# Substitutions in a minibinder against restriction endonuclease subunit S

The target was restriction endonuclease subunit S from Bacteroidales, possibly a single domain of it.

Target sequence: MSIGIINKLDTPWIFTTHLQQDKWHIKYSELTEICQGGPLVGNLIVNEQKVFSDKSFGGPLLYFNNIVIIPMFIRKFCVTGFMLSAIELSTMRLKLAKGIYDLIYLDSIEENEILFYQDKNRNKLSKLSIDNIRLNLPQKVG

Starting binder sequence: NREIIEEAEEIYRFLRDFLRRRGDRRRERQLRRYYREFVRVLRRGRRDERVYERFFRFLFDVFHDFEPDRRFRRELRRLIQELLELVANQ

Folding the sequences together gives this model.
């Protein structure tokens, strides 16, 4: 089964910020560039409630079966970049994949693999099993 | 489609004037070609993914190529965002 970003024209610098998926109203708020010319990050609002308010999330996101796959921005402890994250909306549990990237440009989920590009021009494709995100939380980043 | 065409025209005029001021004839020609193709499919009531992607890719390339100009970037982002939202609801 193949699942893509909701609006295929979205980029990490300009993306759809209001989404309705199943019973979930998903919005970004307070979007700002991570640096001059950088991708946008902001707070996530689900069903009118700000969630994970101490985290910053980029876009676009992927939605699959009550799960949001979304870049999470990290600027802590001498580490700067994006981690691939998964949010189980029915429980509001956040899971992180190992690895920090200068950019996560989500593309799709193909047969349980999350496909994303590490660059603006979509030249460097990466894959990560969705099962690994659910089971593995990063202990240290960097 | 009328709102989409109107927003695309606003982007075209904004970018044409900007590129013309900088003497960037190559991008001005590309802009005109991609804009005309985008509007043509819209007037026919069609959604051609390749024509849409080509136009938006060009807009994003310009957005990134002139990154140091903060006023230009802010206005172009606003315009592209409006077009993106209109296309998403098509």
């Amino acid at each position: 089964m193949s699942i893509g970003i909701i609006n295929k024209l979205d980029t990490p610098w300009i993306f759809t910020t209001h989404l309705q998926q199943d019973k979930w109203h998903i919005k970004y708020s307070e979007l700002t560039e991570i640096c001059q010319g950088g991708p946008l990050v902001g707070n996530l609002i689900v069903n009118e409630q700000k969630v994970f308010s101490d985290k910053s999330f980029g876009g676009p996101l992927l939605y699959f079966n009550n799960i949001v796959i979304i870049p999470m921005f990290i600027r802590k402890f001498c580490v700067t970049g994006f981690m691939l994250s998964a949010i189980e909306l029915s429980t509001m549990r956040l899971k992180l994949a190992k690895g920090i990237y200068d950019l996560i440009y989500l593309d799709s989920i193909e047969e349980n693999e999350i496909l994303f590009y590490q660059d603006k021009n979509r030249n460097k494709l990466s894959k990560l099993s969705i099962d690994n995100i659910r089971l593995n939380l990063p202990q240290k980043v960097g | 489609n009328r709102e989409i065409i109107e927003e695309a025209e606003e982007i075209y005029r904004f970018l044409r004037d900007f590129l013309r001021r900088r003497g960037d004839r190559r991008r001005e020609r590309q802009l005109r070609r991609y804009y005309r193709e985008f509007v043509r499919v819209l007037r026919r009531g069609r959604r051609d993914e390749r024509v849409y992607e080509r136009f938006f890719r060009f807009l994003f390339d310009v957005f990134h190529d002139f990154e140091p100009d903060r006023r230009f970037r802010r206005e172009l982002r606003r315009l592209i965002q409006e077009l993106l939202e209109l296309v998403a609801n098509q």

All structures and outcomes described here were predicted by computation and were not measured.

Trial 1. Within the binder, E28L and Q81R together increased predicted affinity for the target. In helix 4, Arg81 kept the hydrogen bond that glutamine had made to the target's Phe15 backbone, but lay against Thr17 instead of Ile14. Position 28, in helix 2, stayed clear of the target with either residue, so the contacts left the source of the gain uncertain. This design became the running best.

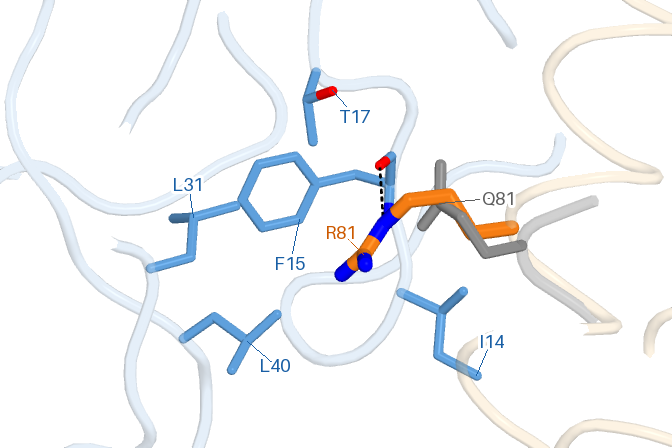
Q81R near the target's Ile14, Phe15 and Thr17, with the old side chain in gray, the new one in orange and target residues in blue. Only one of the repeated predictions is pictured each time, with dashes for its possible hydrogen bonds; the text follows the consensus of the predictions, so the two can differ.

Trial 2. R57Q and R81Q left predicted affinity about where it was. Arg57 in helix 3 had sat near the target's like-charged Arg122, and glutamine replaced that pairing with a hydrogen bond. The binder's restored Gln81 returned to the target's Ile14. Relieving a repulsion is usually helpful, but this combination brought no net benefit, and the running best stayed.

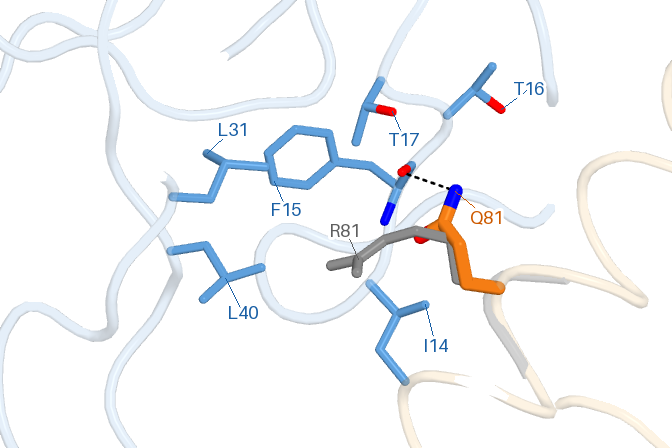
R81Q beside the target's Ile14, Phe15, Thr16 and Thr17.

Trial 3. For E85Q, the computed result was tighter binding. Glu85 in helix 4 had simply rested against the target's Thr16. Glutamine kept that contact and added hydrogen bonds to the backbone of Thr17 and His18 and to the His18 side chain. An amide can donate hydrogen bonds as well as accept them, which probably suited this stretch better than a carboxylate. The substitution was kept, although the binder's Arg81 lost its backbone bond.

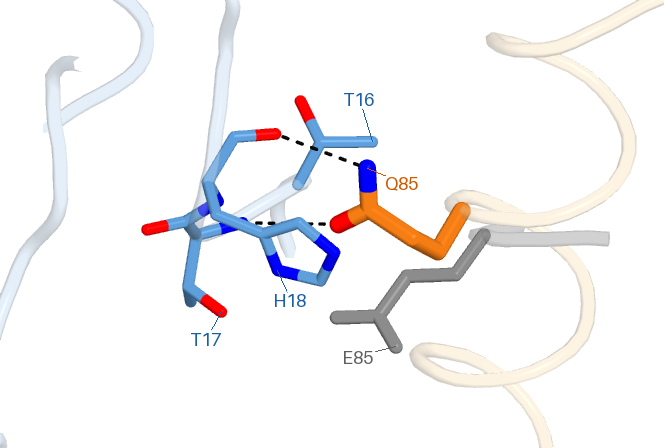
E85Q with the target's Thr16, Thr17 and His18.

Trial 4. With H64L and R73H, the binder was predicted to grip the target worse than the running best did. Leu64 in helix 3 still touched the target's Trp13 but lost histidine's contact with Lys120. In helix 4, His73 gave up arginine's salt bridge to the target's Glu33, though the binder's Arg70 formed one instead. That compensation made position 64 the likelier cause, without proving it. Both were dropped.

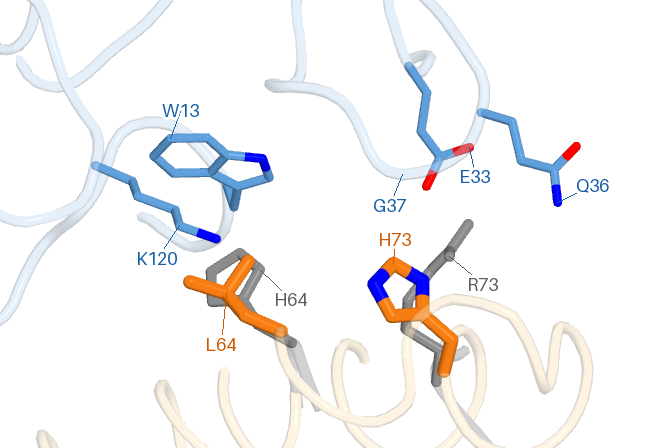
H64L and R73H among the target's Trp13, Glu33, Gln36, Gly37 and Lys120.

Trial 5. What E49Q produced was essentially unaltered predicted binding. Glu49 in helix 3 had formed a salt bridge with the target's Lys8, whereas glutamine only grazed Lys8 and Leu9. The bridge apparently contributed little, as is common for charge pairs exposed to water. The running best retained Glu49.

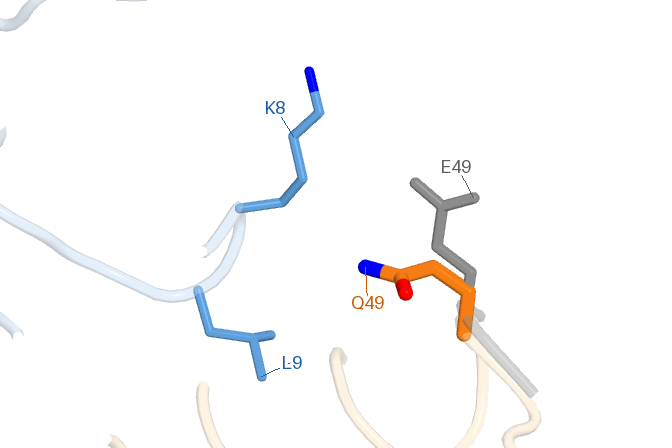
E49Q near the target's Lys8 and Leu9.

Trial 6. Y52F and E67P lowered the binder's predicted affinity. In helix 3, Phe52 lay against the target's Leu9 just as tyrosine had. The binder's Glu67, in the loop before helix 4, had hydrogen-bonded to the target's Gln36 and touched Gly37, but proline hardly reached Gln36. Losing this polar contact, perhaps along with loop flexibility, seemed the likelier cost. Neither substitution was kept.

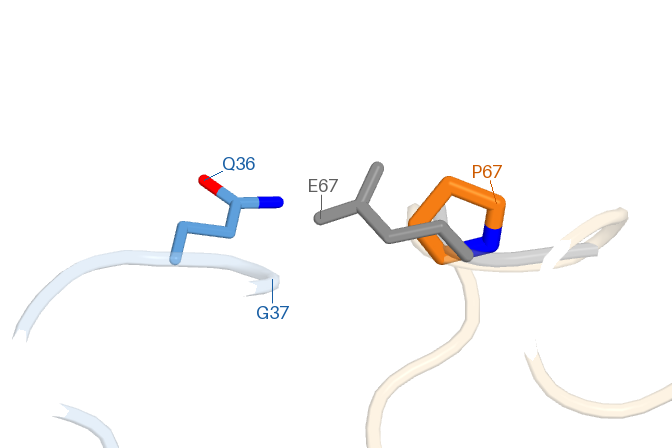
E67P beside the target's Gln36 and Gly37.

Trial 7. After A88Y, predicted affinity worsened greatly. Ala88, near the end of helix 4, had nestled against the target's Asn7, and tyrosine extended to Lys8 and Leu9 as well. Meanwhile, the binder's Tyr52 lost Leu9 and its Glu67 lost the bond to Gln36. The large ring may have shifted the binder, gaining local contact at the expense of the overall fit. Alanine stayed.

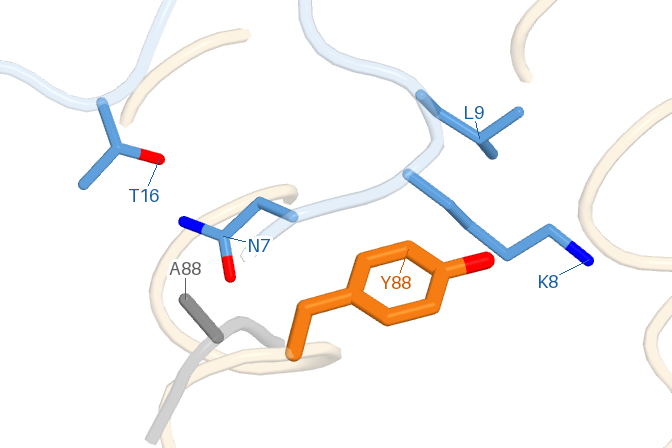
A88Y with the target's Asn7, Lys8, Leu9 and Thr16.

Trial 8. The computed result for I80F, Q85Y and A88N, all in helix 4, was much weaker binding. The binder's Phe80 met the target's Ile14 as isoleucine had, and its Asn88 gained hydrogen bonds to Asn7, Asp10 and Thr16. Its Tyr85, however, only leaned on the target's His18, abandoning glutamine's hydrogen bonds. That loss was a plausible cause, though added bulk at the other positions could also have mattered. The set was discarded.

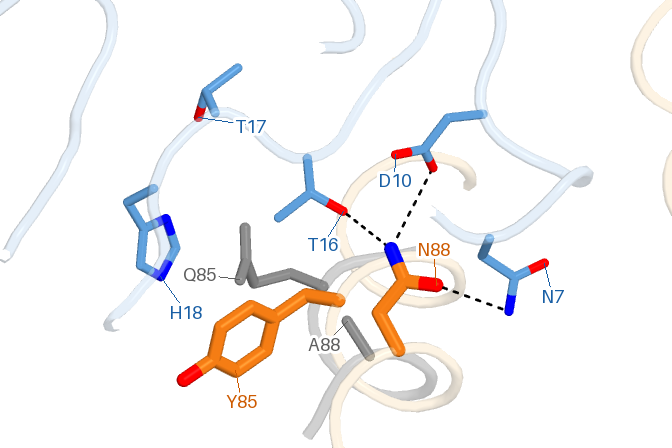
A88N and Q85Y along the target's Asn7, Asp10, Thr16, Thr17 and His18.

Trial 9. With R46E and F60Y, the modelled binder gripped the target better. Tyr60 in helix 3 preserved phenylalanine's packing against the target's Thr11 and Ile14 and added a hydrogen bond to the Leu9 backbone. Loop position 46 made no lasting contact before or after. A hydroxyl added without sacrificing the ring's fit offered the clearest explanation, although the charge reversal was not tested separately. Both entered the running best.

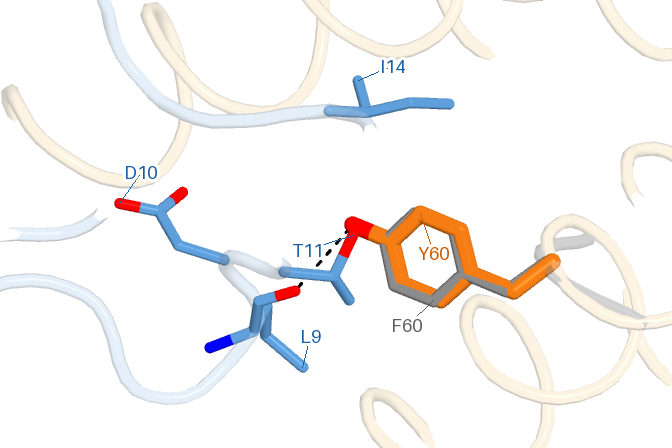
F60Y against the target's Leu9, Asp10, Thr11 and Ile14.

Trial 10. H64L and Q85E produced far weaker predicted binding. The binder's Leu64 again lost the target's Lys120. Its Glu85 touched Thr16 and bonded to the Thr17 backbone but no longer engaged His18. This agreed with the earlier preference for glutamine at position 85, while the share due to leucine remained unknown. The running best was unchanged.

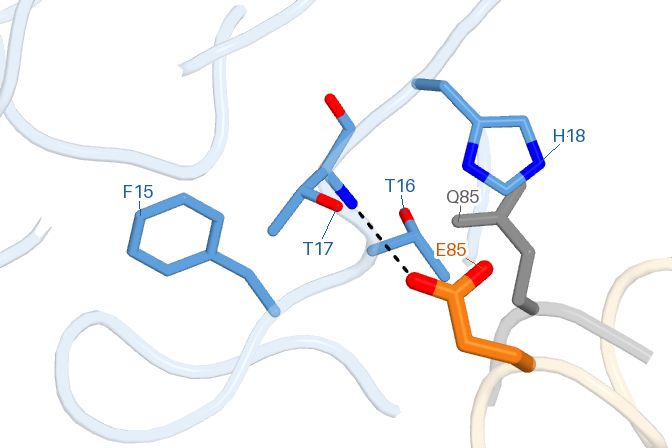
Q85E near the target's Phe15, Thr16, Thr17 and His18.

Trial 11. R73L and A88H decreased predicted affinity. The binder's Leu73 lost the salt bridge to the target's Glu33 and found no other partner. Its His88 moved from Asn7 to Thr16 and Leu19, and its Leu84 lost a backbone hydrogen bond to Asn7. Either the missing charge pair or disturbance at the helix end could have been responsible, and neither substitution went forward.

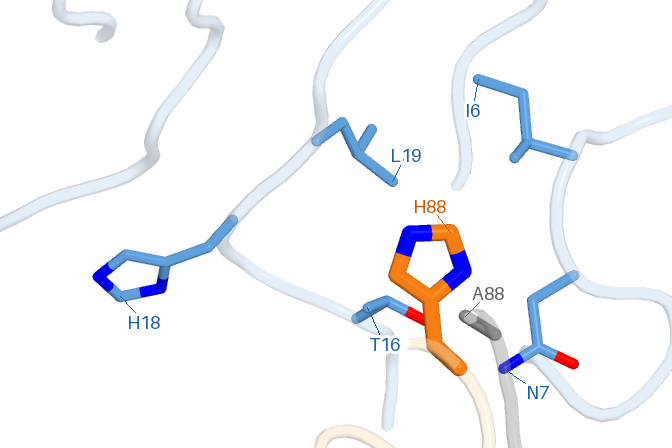
A88H among the target's Ile6, Asn7, Thr16, His18 and Leu19.

Trial 12. Following R32D, R73H and R81Q, predicted affinity improved. The binder's Gln81 regained the target's Ile14 and hydrogen-bonded to both the Phe15 backbone and Thr17. Its His73 scarcely touched Glu33, but Arg70 again took over the salt bridge. Position 32, in helix 2, remained away from the target. None could be credited alone, but Arg73 was evidently dispensable in this setting. All were carried into the running best.

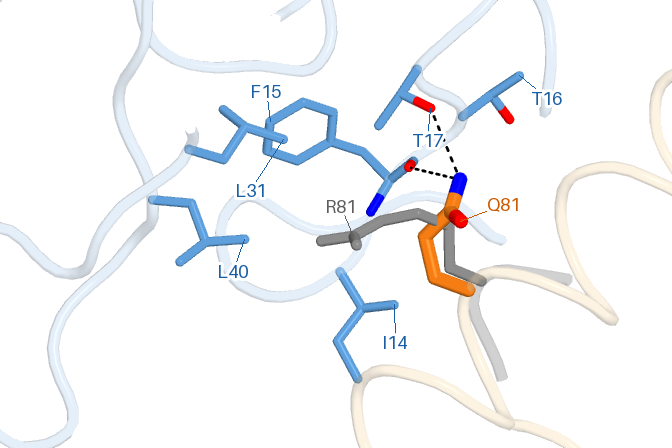
R81Q with the target's Ile14, Phe15, Thr16 and Thr17.

Trial 13. For L84Y, computed binding was much weaker. Leu84 in helix 4 had fitted among the target's Leu9, Ile14 and Phe15. Tyrosine kept those neighbors and added hydrogen bonds to Asp10, yet farther away the binder's Glu67 lost its bond to Gln36 and its Arg70 lost the bridge to Glu33. The ring was probably too large for this hydrophobic site and displaced the binder. Leucine was retained.

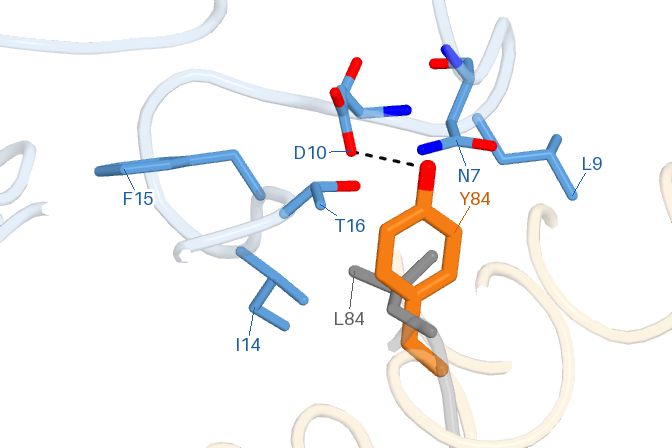
L84Y amid the target's Asn7, Leu9, Asp10, Ile14 and Phe15.

Trial 14. With E67V and Q81Y, the predicted grip was far worse. The binder's Val67 touched the target's Gln36 and Gly37 but could not reproduce glutamate's hydrogen bonds. Its Tyr81 kept Ile14 and Thr17 but lost the Phe15 backbone, and nearby Gln85 lost its backbone bonds too. Polar contacts thus eroded in separate parts of the interface, which probably explained the large drop. Both were rejected.

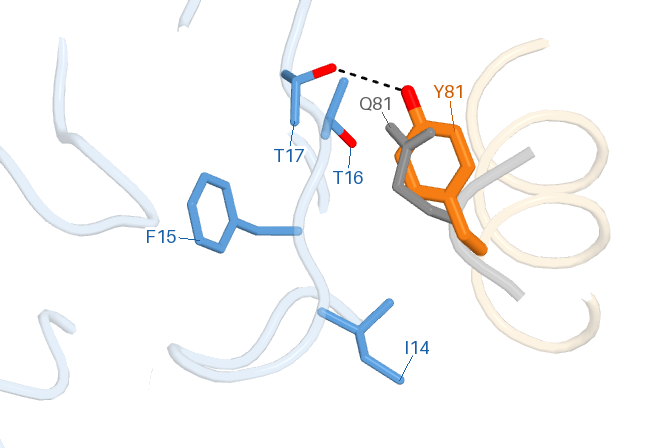
Q81Y beside the target's Ile14, Phe15, Thr16 and Thr17.

Trial 15. What F63M and A88R produced was weaker predicted binding. Phe63 in helix 3 had touched the target's Trp13 and Ile14, whereas methionine reached only Ile14. The binder's Arg88 gained a salt bridge to Asp10, but its Arg77 lost both Ile14 and a bond to the Trp13 backbone. The new charge pair apparently could not offset the looser fit around these target residues, so the running best stayed.

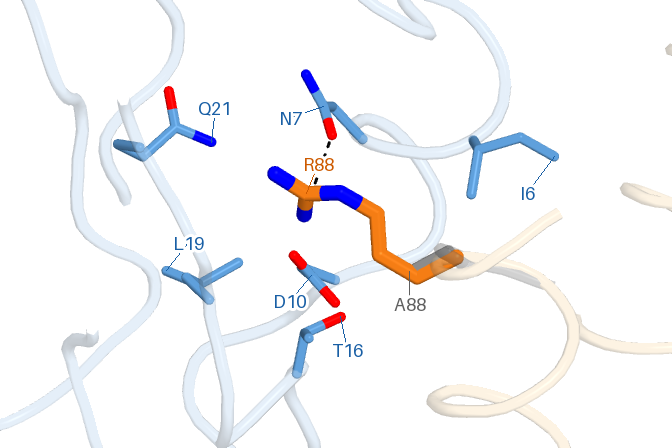
A88R near the target's Ile6, Asn7, Asp10 and Thr16.

Trial 16. F56D sharply decreased predicted affinity. Phe56 in helix 3 had covered the target's Leu9, and with aspartate the binder could not be placed reliably, leaving no new contacts to interpret. A short, charged side chain probably both removed hydrophobic packing and resisted burial against leucine. Phenylalanine was kept.

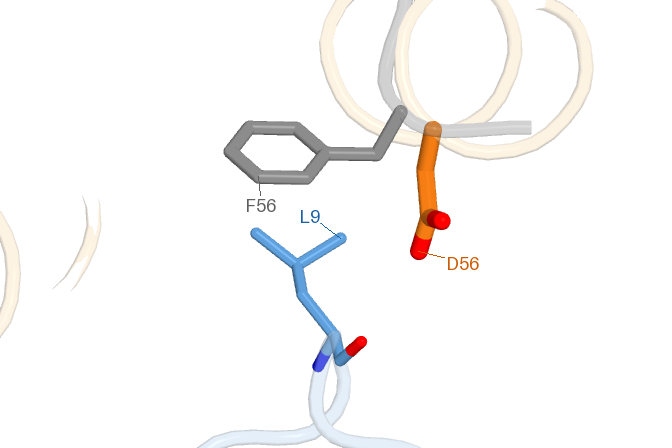
F56D beside the target's Leu9, with the variant laid onto the earlier design's pose.

Trial 17. After E67F, predicted affinity worsened. The binder's Glu67 had hydrogen-bonded to the target's Gln36 and the Gly37 backbone, while phenylalanine merely brushed them. Made alone, this substitution supported what proline and valine had suggested: this loop position seemed to need a polar side chain. It was not adopted.

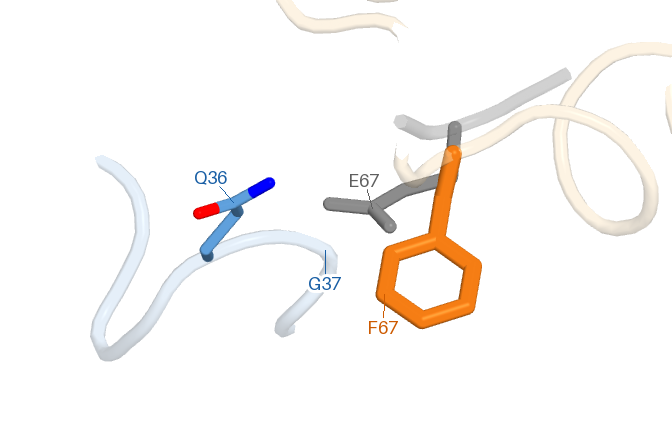
E67F near the target's Gln36 and Gly37.

Trial 18. The computed result for R77A, Q85M and A88Y was far weaker binding. Arg77 in helix 4 had bridged to the target's Glu33, bonded to the Trp13 backbone and lain against Ile14 and Leu40, nearly all of which alanine forfeited. The binder's Met85 lost hold of the target, while its Tyr88 gained backbone bonds to Lys8 and Leu9. Since A88Y had already fared badly alone, the cost of the other substitutions could not be separated. None was kept.

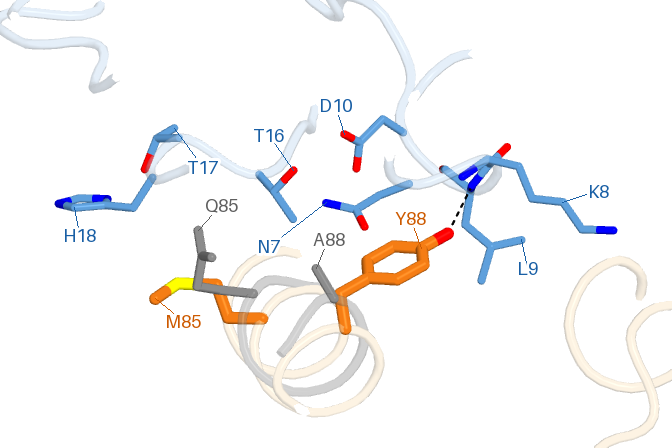
A88Y and Q85M along the target's Asn7, Lys8, Leu9, Thr16, Thr17 and His18.

The best design overall came from trial 12. It carried E28L, R32D, R46E, F60Y, R73H and E85Q, with position 81 back at glutamine. It was predicted to bind far better than the starting design, through a confidently modelled interface.

Final binder sequence: NREIIEEAEEIYRFLRDFLRRRGDRRRLRQLDRYYREFVRVLRRGERDERVYERFFRFLYDVFHDFEPDRRFHRELRRLIQELLQLVANQ

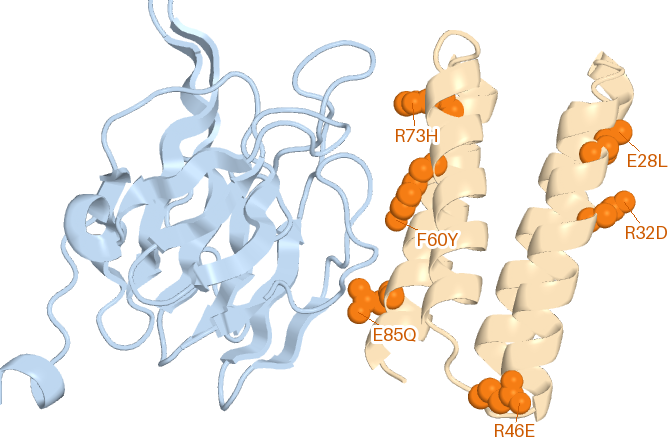
The final complex, with the target in pale blue, the binder in pale orange and side chains that differ from the start as orange spheres.

The predictions favored a close hydrophobic fit over the target's Leu9, Trp13, Ile14 and Phe15, supplied by helices 3 and 4. Single substitutions supported the binder's aromatic Phe56 and compact Leu84. Its Tyr60, which added a backbone hydrogen bond, and its Phe63 and His64 were supported only by combined changes.

Around that patch, the predictions favored polar side chains in the binder: glutamine at 85 for the target's Thr17 and His18, and glutamate at 67 for Gln36 and Gly37. With less certainty, they also favored Gln81 at the target's Phe15 backbone and Arg77 near Glu33, accompanied by another arginine at 70 or 73.

They disfavored a negative charge at binder position 56, nonpolar residues at 67 and tyrosine at 84. Position 88 was best left as alanine, since every design with a larger residue there was predicted to bind worse, even when it made new contacts.